Q: The target is the bacterial nitrogen regulatory protein P-II: MIKIEAIVRTSRFEAVKDALTQIGIQGITVSEVKGCGKQKGAVEHYRGSEYEIILHPKVKIEIVTVKDNMDKIIAAIEYGARTGEIGDGKIFVSEIIEAVQVRTGQRGVGVL

The starting binder is this nanobody, numbered sequentially along its chain: EVQLVESGGGLVQAGGSLRLSCVASGITLSNNMLAWYRQPPGNERDWVATILRKYAFYADSVKGRFTVSRDNAKNTLYLQMNSLEPEDTATYYCWDLRSRIWGQGTLVTVSS

Predicted starting complex, target first:
Amino acid sequence: MIKIEAIVRTSRFEAVKDALTQIGIQGITVSEVKGCGKQKGAVEHYRGSEYEIILHPKVKIEIVTVKDNMDKIIAAIEYGARTGEIGDGKIFVSEIIEAVQVRTGQRGVGVL
Amino acid sequence: EVQLVESGGGLVQAGGSLRLSCVASGITLSNNMLAWYRQPPGNERDWVATILRKYAFYADSVKGRFTVSRDNAKNTLYLQMNSLEPEDTATYYCWDLRSRIWGQGTLVTVSS
């Protein structure tokens, strides 16, 4: 089992959702977050603060699924989220050692 | 102008095969998320298959019988339909997620 976490532009969330829906992914968790985005060498108005951390609104999408779905979900997220500009976001994949259905106490991939 | 044009529909006996084509103009289909839908007479449009890059996805009702593919050189999406059943009778449409454009459809009739 894996967890896929995508941090993407708020403006691209709908496109990512549409892409995931089109490949049959329905179990997603979405949260509004703020992320650090930087644009080096282009800070004109605040020269003394060109290294200041500025947080931007982003959307985090979390999907827990079987490992076989990893590449197709990453491809769908990239397809929906990519603009080609700095700040498009990142996708992280981690191993999940256990999933538990709260209602039944059942465990494993079958509860996904 | 973006256009998708389906062809290859017709009358076929149960157990037979057809290959549908969807030719695109005004967009390049390579790496796009493309899908086939079908609308049985008097019913809503149902999802059939999706292709994203090298990945293909199928509705349960067509798994193992239908194959989606594309030929980037011809800017064409294909649906190979084998072991056709009367329940496969529908107008088949291709669809591009990015442009949200539908084709005009091609009718497939499967006789028993």
């Amino acid at each position: 089992m894996i967890k896929i976490e995508a941090i993407v532009r708020t403006s691209r969330f709908e496109a990512v959702k549409d892409a995931l829906t089109q490949i049959g992914i329905q179990g997603i968790t979405v949260s509004e977050v703020k992320g650090c985005g930087k644009q080096k060498g282009a800070v004109e108005h605040y020269r003394g603060s060109e290294y200041e951390i500025i947080l931007h609104p982003k959307v985090k999408i979390e999907i827990v699924t079987v490992k076989d779905n990893m590449d197709k979900i990453i491809a769908a997220i990239e397809y929906g989220a990519r603009t080609g500009e700095i700040g498009d976001g990142k996708i992280f994949v981690s191993e999940i050692i256990e999933a538990v259905q709260v209602r039944t106490g059942q465990r494993g991939v079958g509860v996904l | 102008e973006v256009q998708l044009v389906e062809s290859g529909g017709g009358l076929v006996q149960a157990g037979g095969s057809l290959r549908l084509s969807c030719v695109a103009s005004g967009i390049t289909l390579s790496n796009n998320m493309l899908a086939w839908y079908r609308q049985p007479p008097g019913n809503e449009r149902d999802w059939v298959a999706t292709i994203l890059r090298k990945y293909a996805f199928y509705a349960d009702s067509v798994k193992g019988r239908f194959t989606v593919s594309r030929d980037n050189a011809k800017n064409t999406l294909y649906l190979q339909m084998n072991s056709l059943e009367p329940e496969d009778t529908a107008t088949y449409y291709c669809w591009d997620l990015r442009s949200r454009i539908w084709g005009q459809g091609t009718l497939v009739t499967v006789s028993s």

A: All structures here, and all verdicts on whether a change strengthens, weakens or maintains binding, are computed rather than measured.

Q: The first candidate changes the binder's Y to P at position 55, in CDR2. What happens?

A: It is expected to reduce affinity sharply. Y55 rests against the target's D71, K72 and A75, whereas the proline variant has no reliable bound structure. Proline removes the aromatic ring and restricts the backbone, and either could matter. The starting design remains the reference, meaning the best design so far, on which each candidate is built.

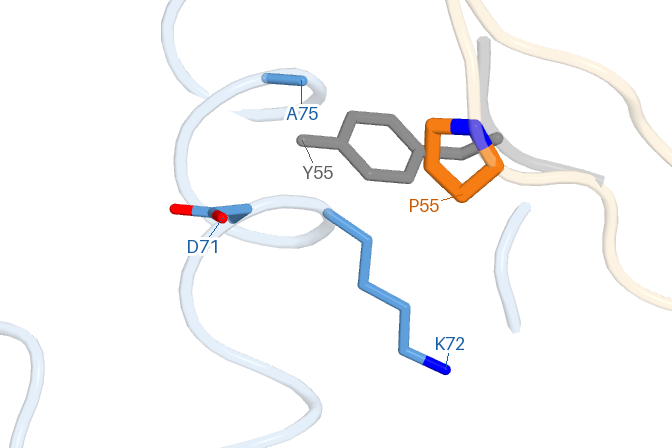
Y to P at position 55, overlaid on the reference pose, with the old side chain gray, the new one orange and target residues D71, K72 and A75 blue. Here and below, any dashes link polar atoms that lie close in one sampled model; only those that persist from model to model count as bonds in the text.

Q: What about Y to N at position 55 with F to P at position 57?

A: A large reduction in affinity is expected. The two CDR2 rings together cover the target's I23, D71, K72 and A75, and without them the binder cannot be placed with confidence. Smaller side chains may leave that surface uncovered, though the two effects cannot be separated.

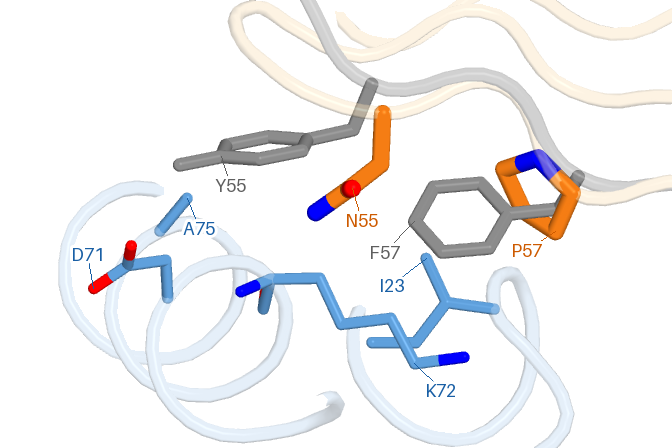
Y to N at position 55 and F to P at position 57, overlaid on the reference pose beside target residues I23, D71, K72 and A75.

Q: How does L to I at position 52, also in CDR2, fare?

A: This is expected to reduce affinity greatly. L52 fits against the target's A75, A76 and Y79; with isoleucine, the binding arrangement becomes uncertain. The two side chains are equal in size and both hydrophobic, but isoleucine branches nearer the backbone, which suggests that shape matters against this helix.

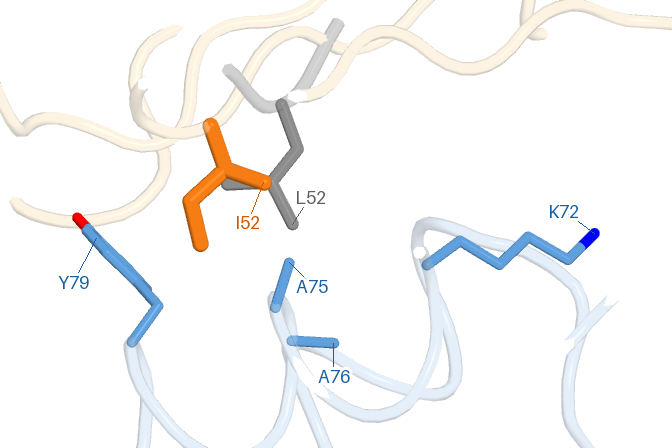
L to I at position 52, with target residues K72, A75, A76 and Y79.

Q: In CDR3, what comes of L to F at position 97 and R to I at position 100?

A: Together they are expected to reduce affinity steeply. L97 touches the target's D18, A19 and Y79, while R100 forms a salt bridge with that same aspartate. No dependable complex emerges for the variant. Isoleucine cannot supply the charge, and phenylalanine may be too bulky, but neither is tested alone.

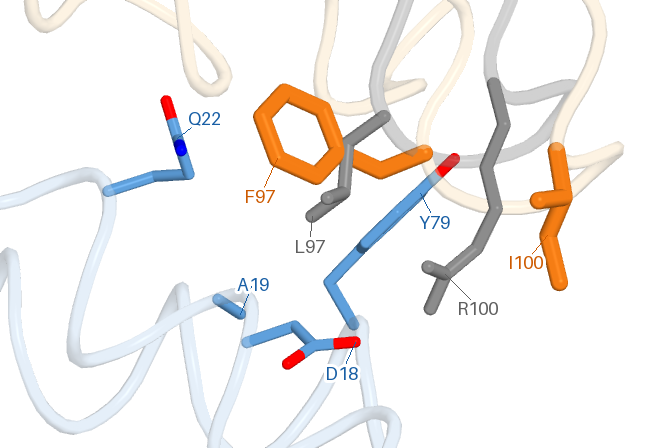
L to F at position 97 and R to I at position 100, with target residues D18, A19, Q22 and Y79.

Q: And Y to E at position 55, combined with R to L at position 98?

A: Affinity is expected to be much reduced. In the reference, Y55 lies along a target helix, and R98 in CDR3 both leans on and hydrogen-bonds to the target's Y79. The new contacts cannot be read reliably. Glutamate might be repelled by the target's D71, and a leucine side chain cannot hydrogen-bond.

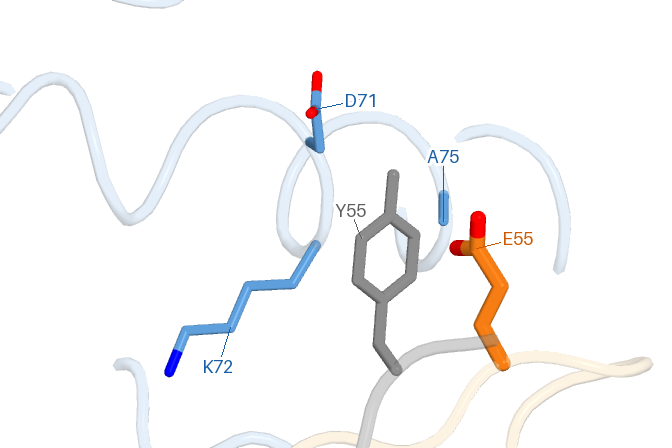
Y to E at position 55, with target residues D71, K72 and A75.

Q: Suppose the substitutions are L to N at position 97 and R to W at position 98?

A: That pair is expected to reduce affinity severely. Both original residues meet the target's Y79, with L97 also reaching its D18 and A19, and the variant has no well-defined placement. Plausibly, asparagine is too polar to replace leucine's packing, or the rigid tryptophan fits poorly where a flexible arginine lies.

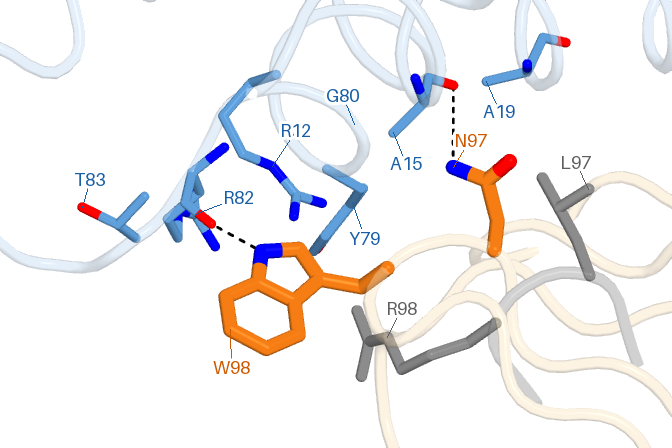
L to N at position 97 and R to W at position 98, with target residues including A15, A19, Y79 and G80.

Q: What follows from R to I at position 98 plus R to K at position 100?

A: Again, the expectation is strongly reduced affinity. These arginines bond to the target's Y79 and D18 respectively, and where their replacements sit is unresolved. Lysine keeps the positive charge at position 100, so that charge does not appear sufficient to sustain this combination.

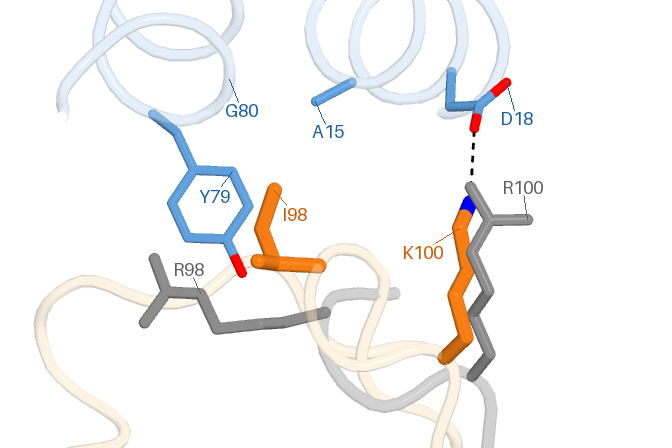
R to I at position 98 and R to K at position 100, with target residues A15, D18, Y79 and G80.

Q: What does R to V at position 98 do by itself?

A: It is expected to reduce affinity, though less drastically than the preceding candidates. The variant gives no trustworthy bound structure. Valine is short and nonpolar, so it probably cannot reproduce arginine's reach and hydrogen bond to the target's Y79.

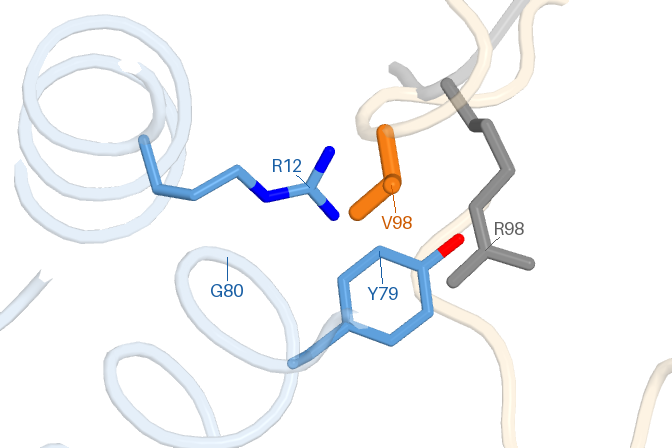
R to V at position 98, with target residues R12, Y79 and G80.

Q: How about N to Q at position 31, in CDR1, alongside Y to E at position 55?

A: This candidate is expected to reduce affinity heavily. N31 only grazes the target's Y79, whereas Y55 sits against its D71, K72 and A75. Neither replacement can be located confidently. Every candidate lacking Y55 has fared badly, which casts suspicion on that loss without clearing the glutamine.

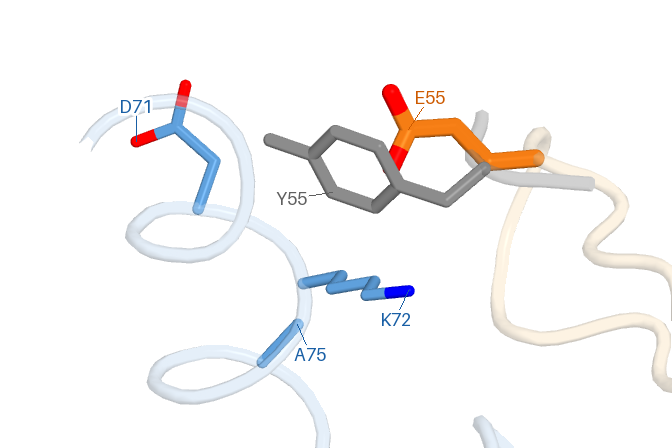
Y to E at position 55, shown beside target residues D71, K72 and A75.

Q: What is the effect of A to Q at position 35, in CDR1?

A: Reduced affinity is expected, so the starting design is still the reference. A35 makes only faint contact with the target's Q22, and the variant's docking is uncertain. A longer side chain may crowd the space around that target glutamine.

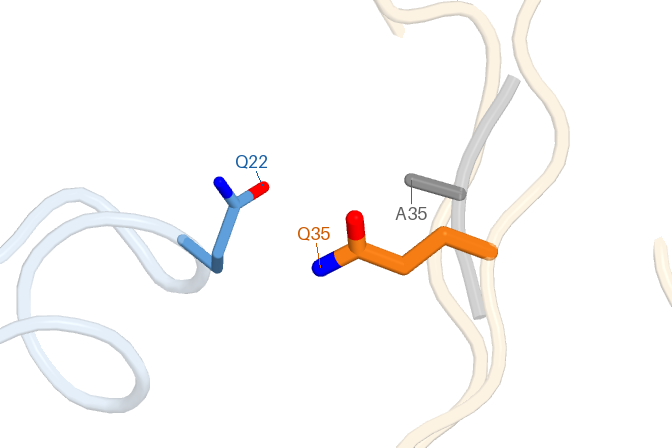
A to Q at position 35, with target residue Q22.

Q: And N to R at position 32, in the same loop?

A: This is expected to enhance affinity, and the candidate becomes the reference. Asparagine and arginine both merely brush the target's Y79, so the direct contacts do not explain the gain.

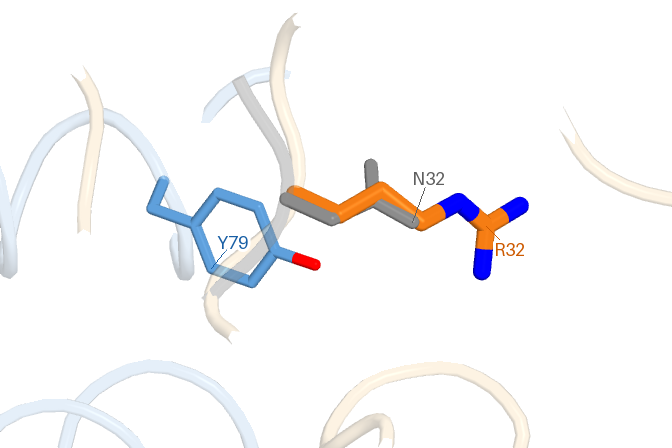
N to R at position 32, with target residue Y79.

Q: With R32 carried forward, what about F to W at position 57 and L to R at position 97?

A: They are expected to reduce affinity by a wide margin. In the reference, F57 contacts the target's I23 and K72, and L97 its D18 and A19. No convincing complex is predicted afterward. Although arginine could in principle pair with the target's D18, either larger side chain may overfill its site.

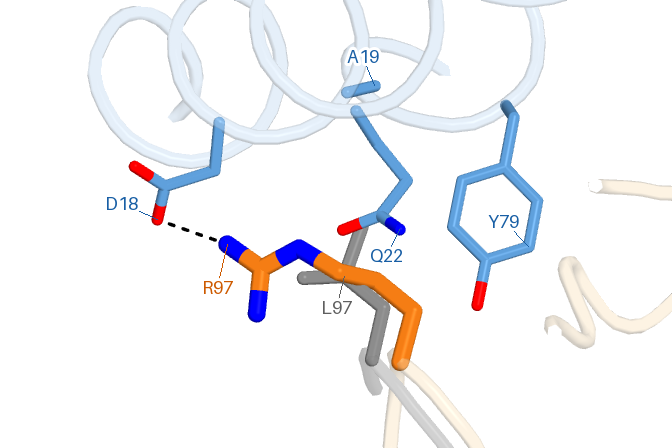
L to R at position 97, with target residues D18, A19, Q22 and Y79.

Q: How do R to L at position 32 and A to H at position 35 turn out?

A: Greatly reduced affinity is expected. R32 and A35 lightly touch the target's Y79 and Q22 respectively, and the variant's position on the target is unclear. Both substitutions tried at position 35 add bulk, hinting at limited room, but giving up R32 may also contribute.

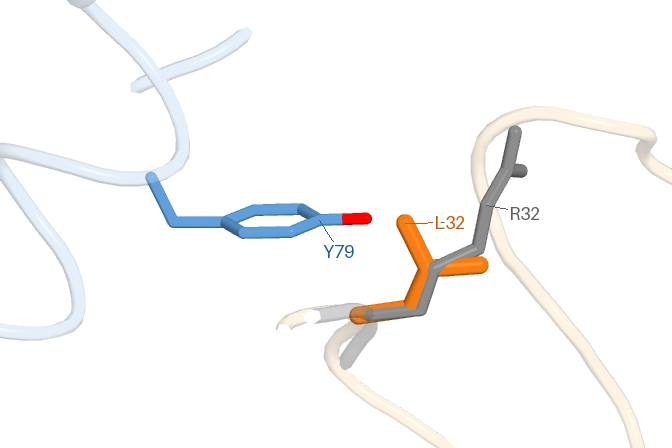
R to L at position 32, overlaid on the reference pose beside target residue Y79.

Q: What happens with L to I at position 34, in CDR1, and R to Y at position 53, in CDR2?

A: The pair is expected to enhance affinity, and both join R32 in the reference. Position 34 has no consistent target contact before or after. R53 forms a salt bridge with the target's E78, while Y53 just skims its A75 and Y79. That bridge therefore seems dispensable, but the contacts reveal neither the cause of the gain nor which substitution supplies it.

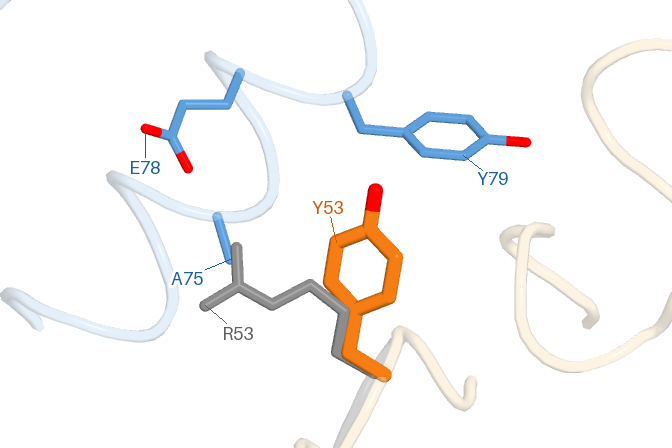
R to Y at position 53, with target residues A75, E78 and Y79.

Q: Within CDR2, what about T to M at position 50 with F to Y at position 57?

A: These are expected to reduce affinity sharply, and the reference stands. T50 hydrogen-bonds to both the backbone and side chain of the target's Q22, while F57 lies against its I23 and K72. The variant cannot be positioned reliably. Methionine is longer than threonine and lacks its hydroxyl, which could disrupt the fit, though this pair alone cannot assign blame.

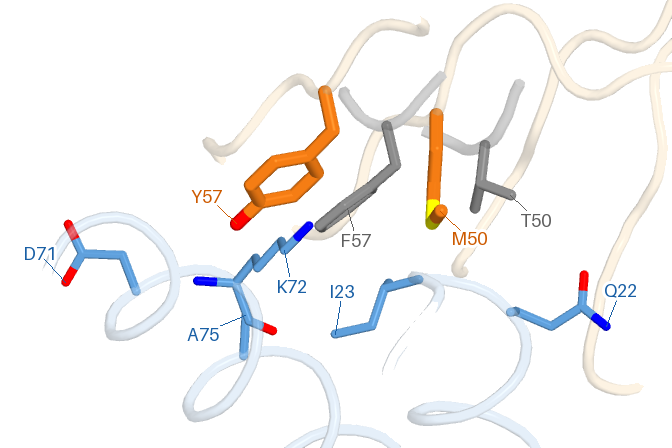
T to M at position 50 and F to Y at position 57, with target residues Q22, I23, D71, K72 and A75.

Q: And A to T at position 56 with F to Y at position 57?

A: Enhanced affinity is expected, and both enter the reference. A56 hardly meets the target's K72, but T56 hydrogen-bonds to it through the binder's backbone. Y57 keeps the ring contacts with the target's I23 and K72 and adds a hydrogen bond to that lysine's backbone.

The binder's framework W47 also settles against the target's Q22 and I23, bonding to the backbone of the glutamine. Meanwhile, T50 loses its bond to that glutamine's side chain, and L52 loses contact with the target's A76. The new bonds plausibly outweigh these losses, and methionine now looks the likelier problem in the previous candidate.

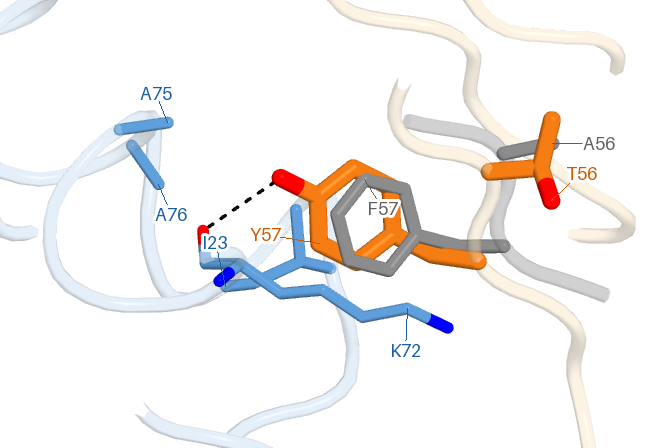
A to T at position 56 and F to Y at position 57, with target residues I23, K72, A75 and A76.

Q: What results from L to M at position 52 and L to I at position 97?

A: They are expected to reduce affinity strongly, so neither is kept. Among target contacts, M52 retains A75 but trades Y79 for A76, while I97 retains D18 and Y79 but trades A19 for Q22.

Elsewhere, the binder's W47 loses its packing and hydrogen bond with the target's Q22, and its M33 parts from the target's A76. T50 regains its bond to the target's Q22 side chain and Y53 closes on the target's Y79, apparently without compensating. The leucines' shapes may help seat the wider interface.

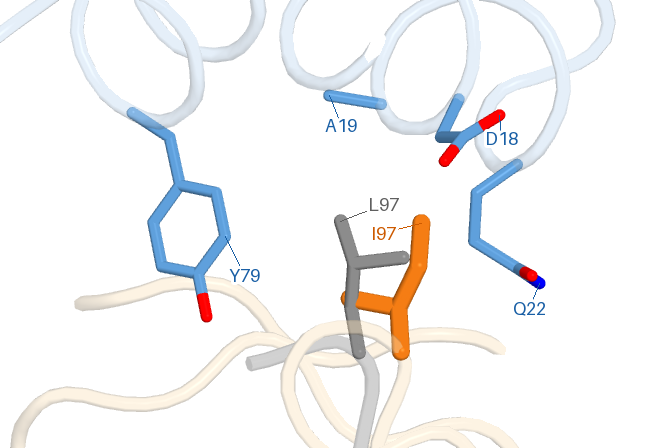
L to I at position 97, with target residues D18, A19, Q22 and Y79.

Q: How does T to Q at position 50 fare with W to S at position 95, in CDR3?

A: A major reduction in affinity is expected. Both original residues engage the target's Q22, T50 by bonding to its backbone and W95 by lying against it. No clear binding mode remains. Lengthening one side chain and shrinking the other may dismantle the enclosure around that glutamine.

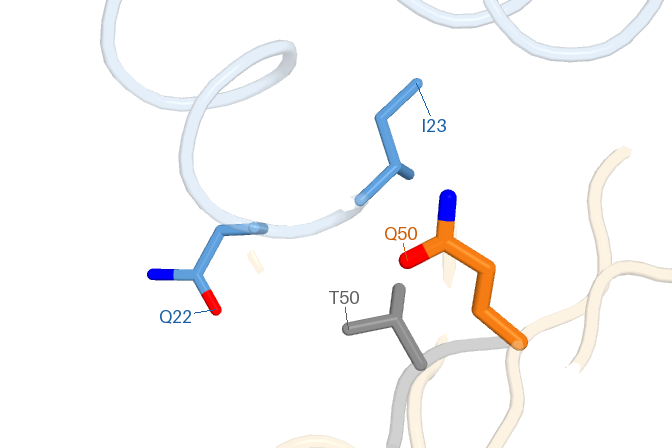
T to Q at position 50, with target residues Q22 and I23.

Q: What about Y to F at position 57 and R to Y at position 98?

A: This is expected to reduce affinity greatly, leaving the reference unchanged. F57 still touches the target's I23 and K72, but the hydrogen bonds from positions 56 and 57 to that lysine both disappear. Y98 only glances off the target's Y79, where R98 rests against it. T50 and L52 recover their earlier contacts with the target's Q22 side chain and A76, seemingly too little in return. Either substitution could drive the decline.

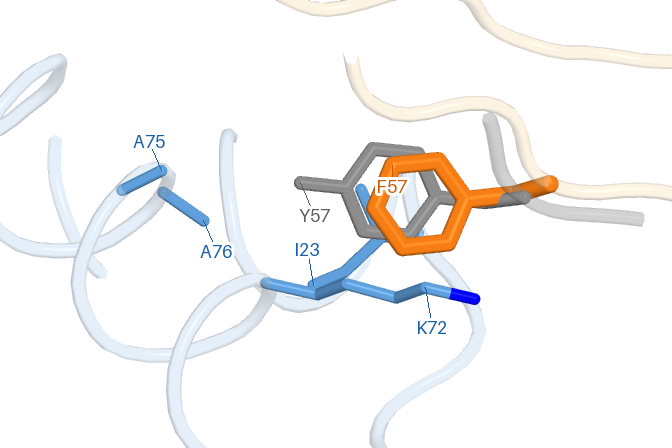
Y to F at position 57, with target residues I23, K72, A75 and A76.

Q: Which design comes out best overall?

A: The best carries N to R at position 32, L to I at position 34, R to Y at position 53, A to T at position 56 and F to Y at position 57. Together these are expected to enhance affinity greatly over the start, and the interface is predicted with confidence.

Its sequence is: EVQLVESGGGLVQAGGSLRLSCVASGITLSNRMIAWYRQPPGNERDWVATILYKYTYYADSVKGRFTVSRDNAKNTLYLQMNSLEPEDTATYYCWDLRSRIWGQGTLVTVSS

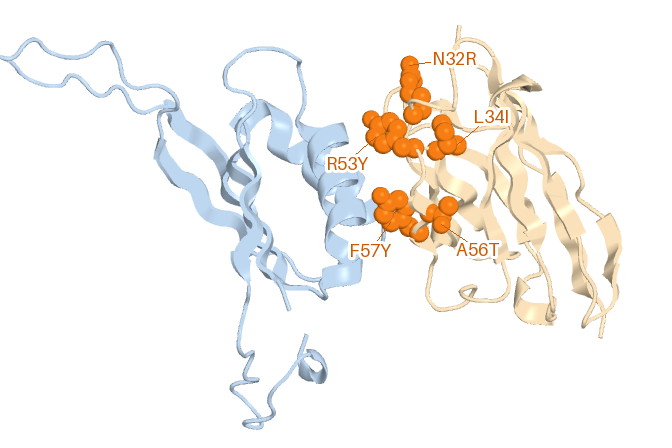
The whole final complex, with the target pale blue, the binder pale orange and the side chains that differ from the start as orange spheres.

Q: So what does this target want from a binder?

A: The predictions favor close hydrophobic packing on two target helices, supported by hydrogen bonds. The target's Q22 is surrounded by the binder's M33, Y37, W47, T50 and W95, with a small alanine preferred at position 35. The target's surface from D71 to A75 suits aromatic rings at binder positions 55 and 57, especially Y57 paired with T56, both bonding to the target's K72.

Leucine is favored at binder positions 52 and 97, with arginine at 98 against the target's Y79 and at 100 opposite its D18, although positions 97 and 100 are never changed alone. R32 and the pairing of I34 with Y53 help for reasons the contacts leave open.

The predictions disfavor candidates that remove the rings at 55 or 57, enlarge 35 or 50, or replace the CDR3 arginines. At position 52, even exchanging leucine for its isomer is expected to cost much affinity.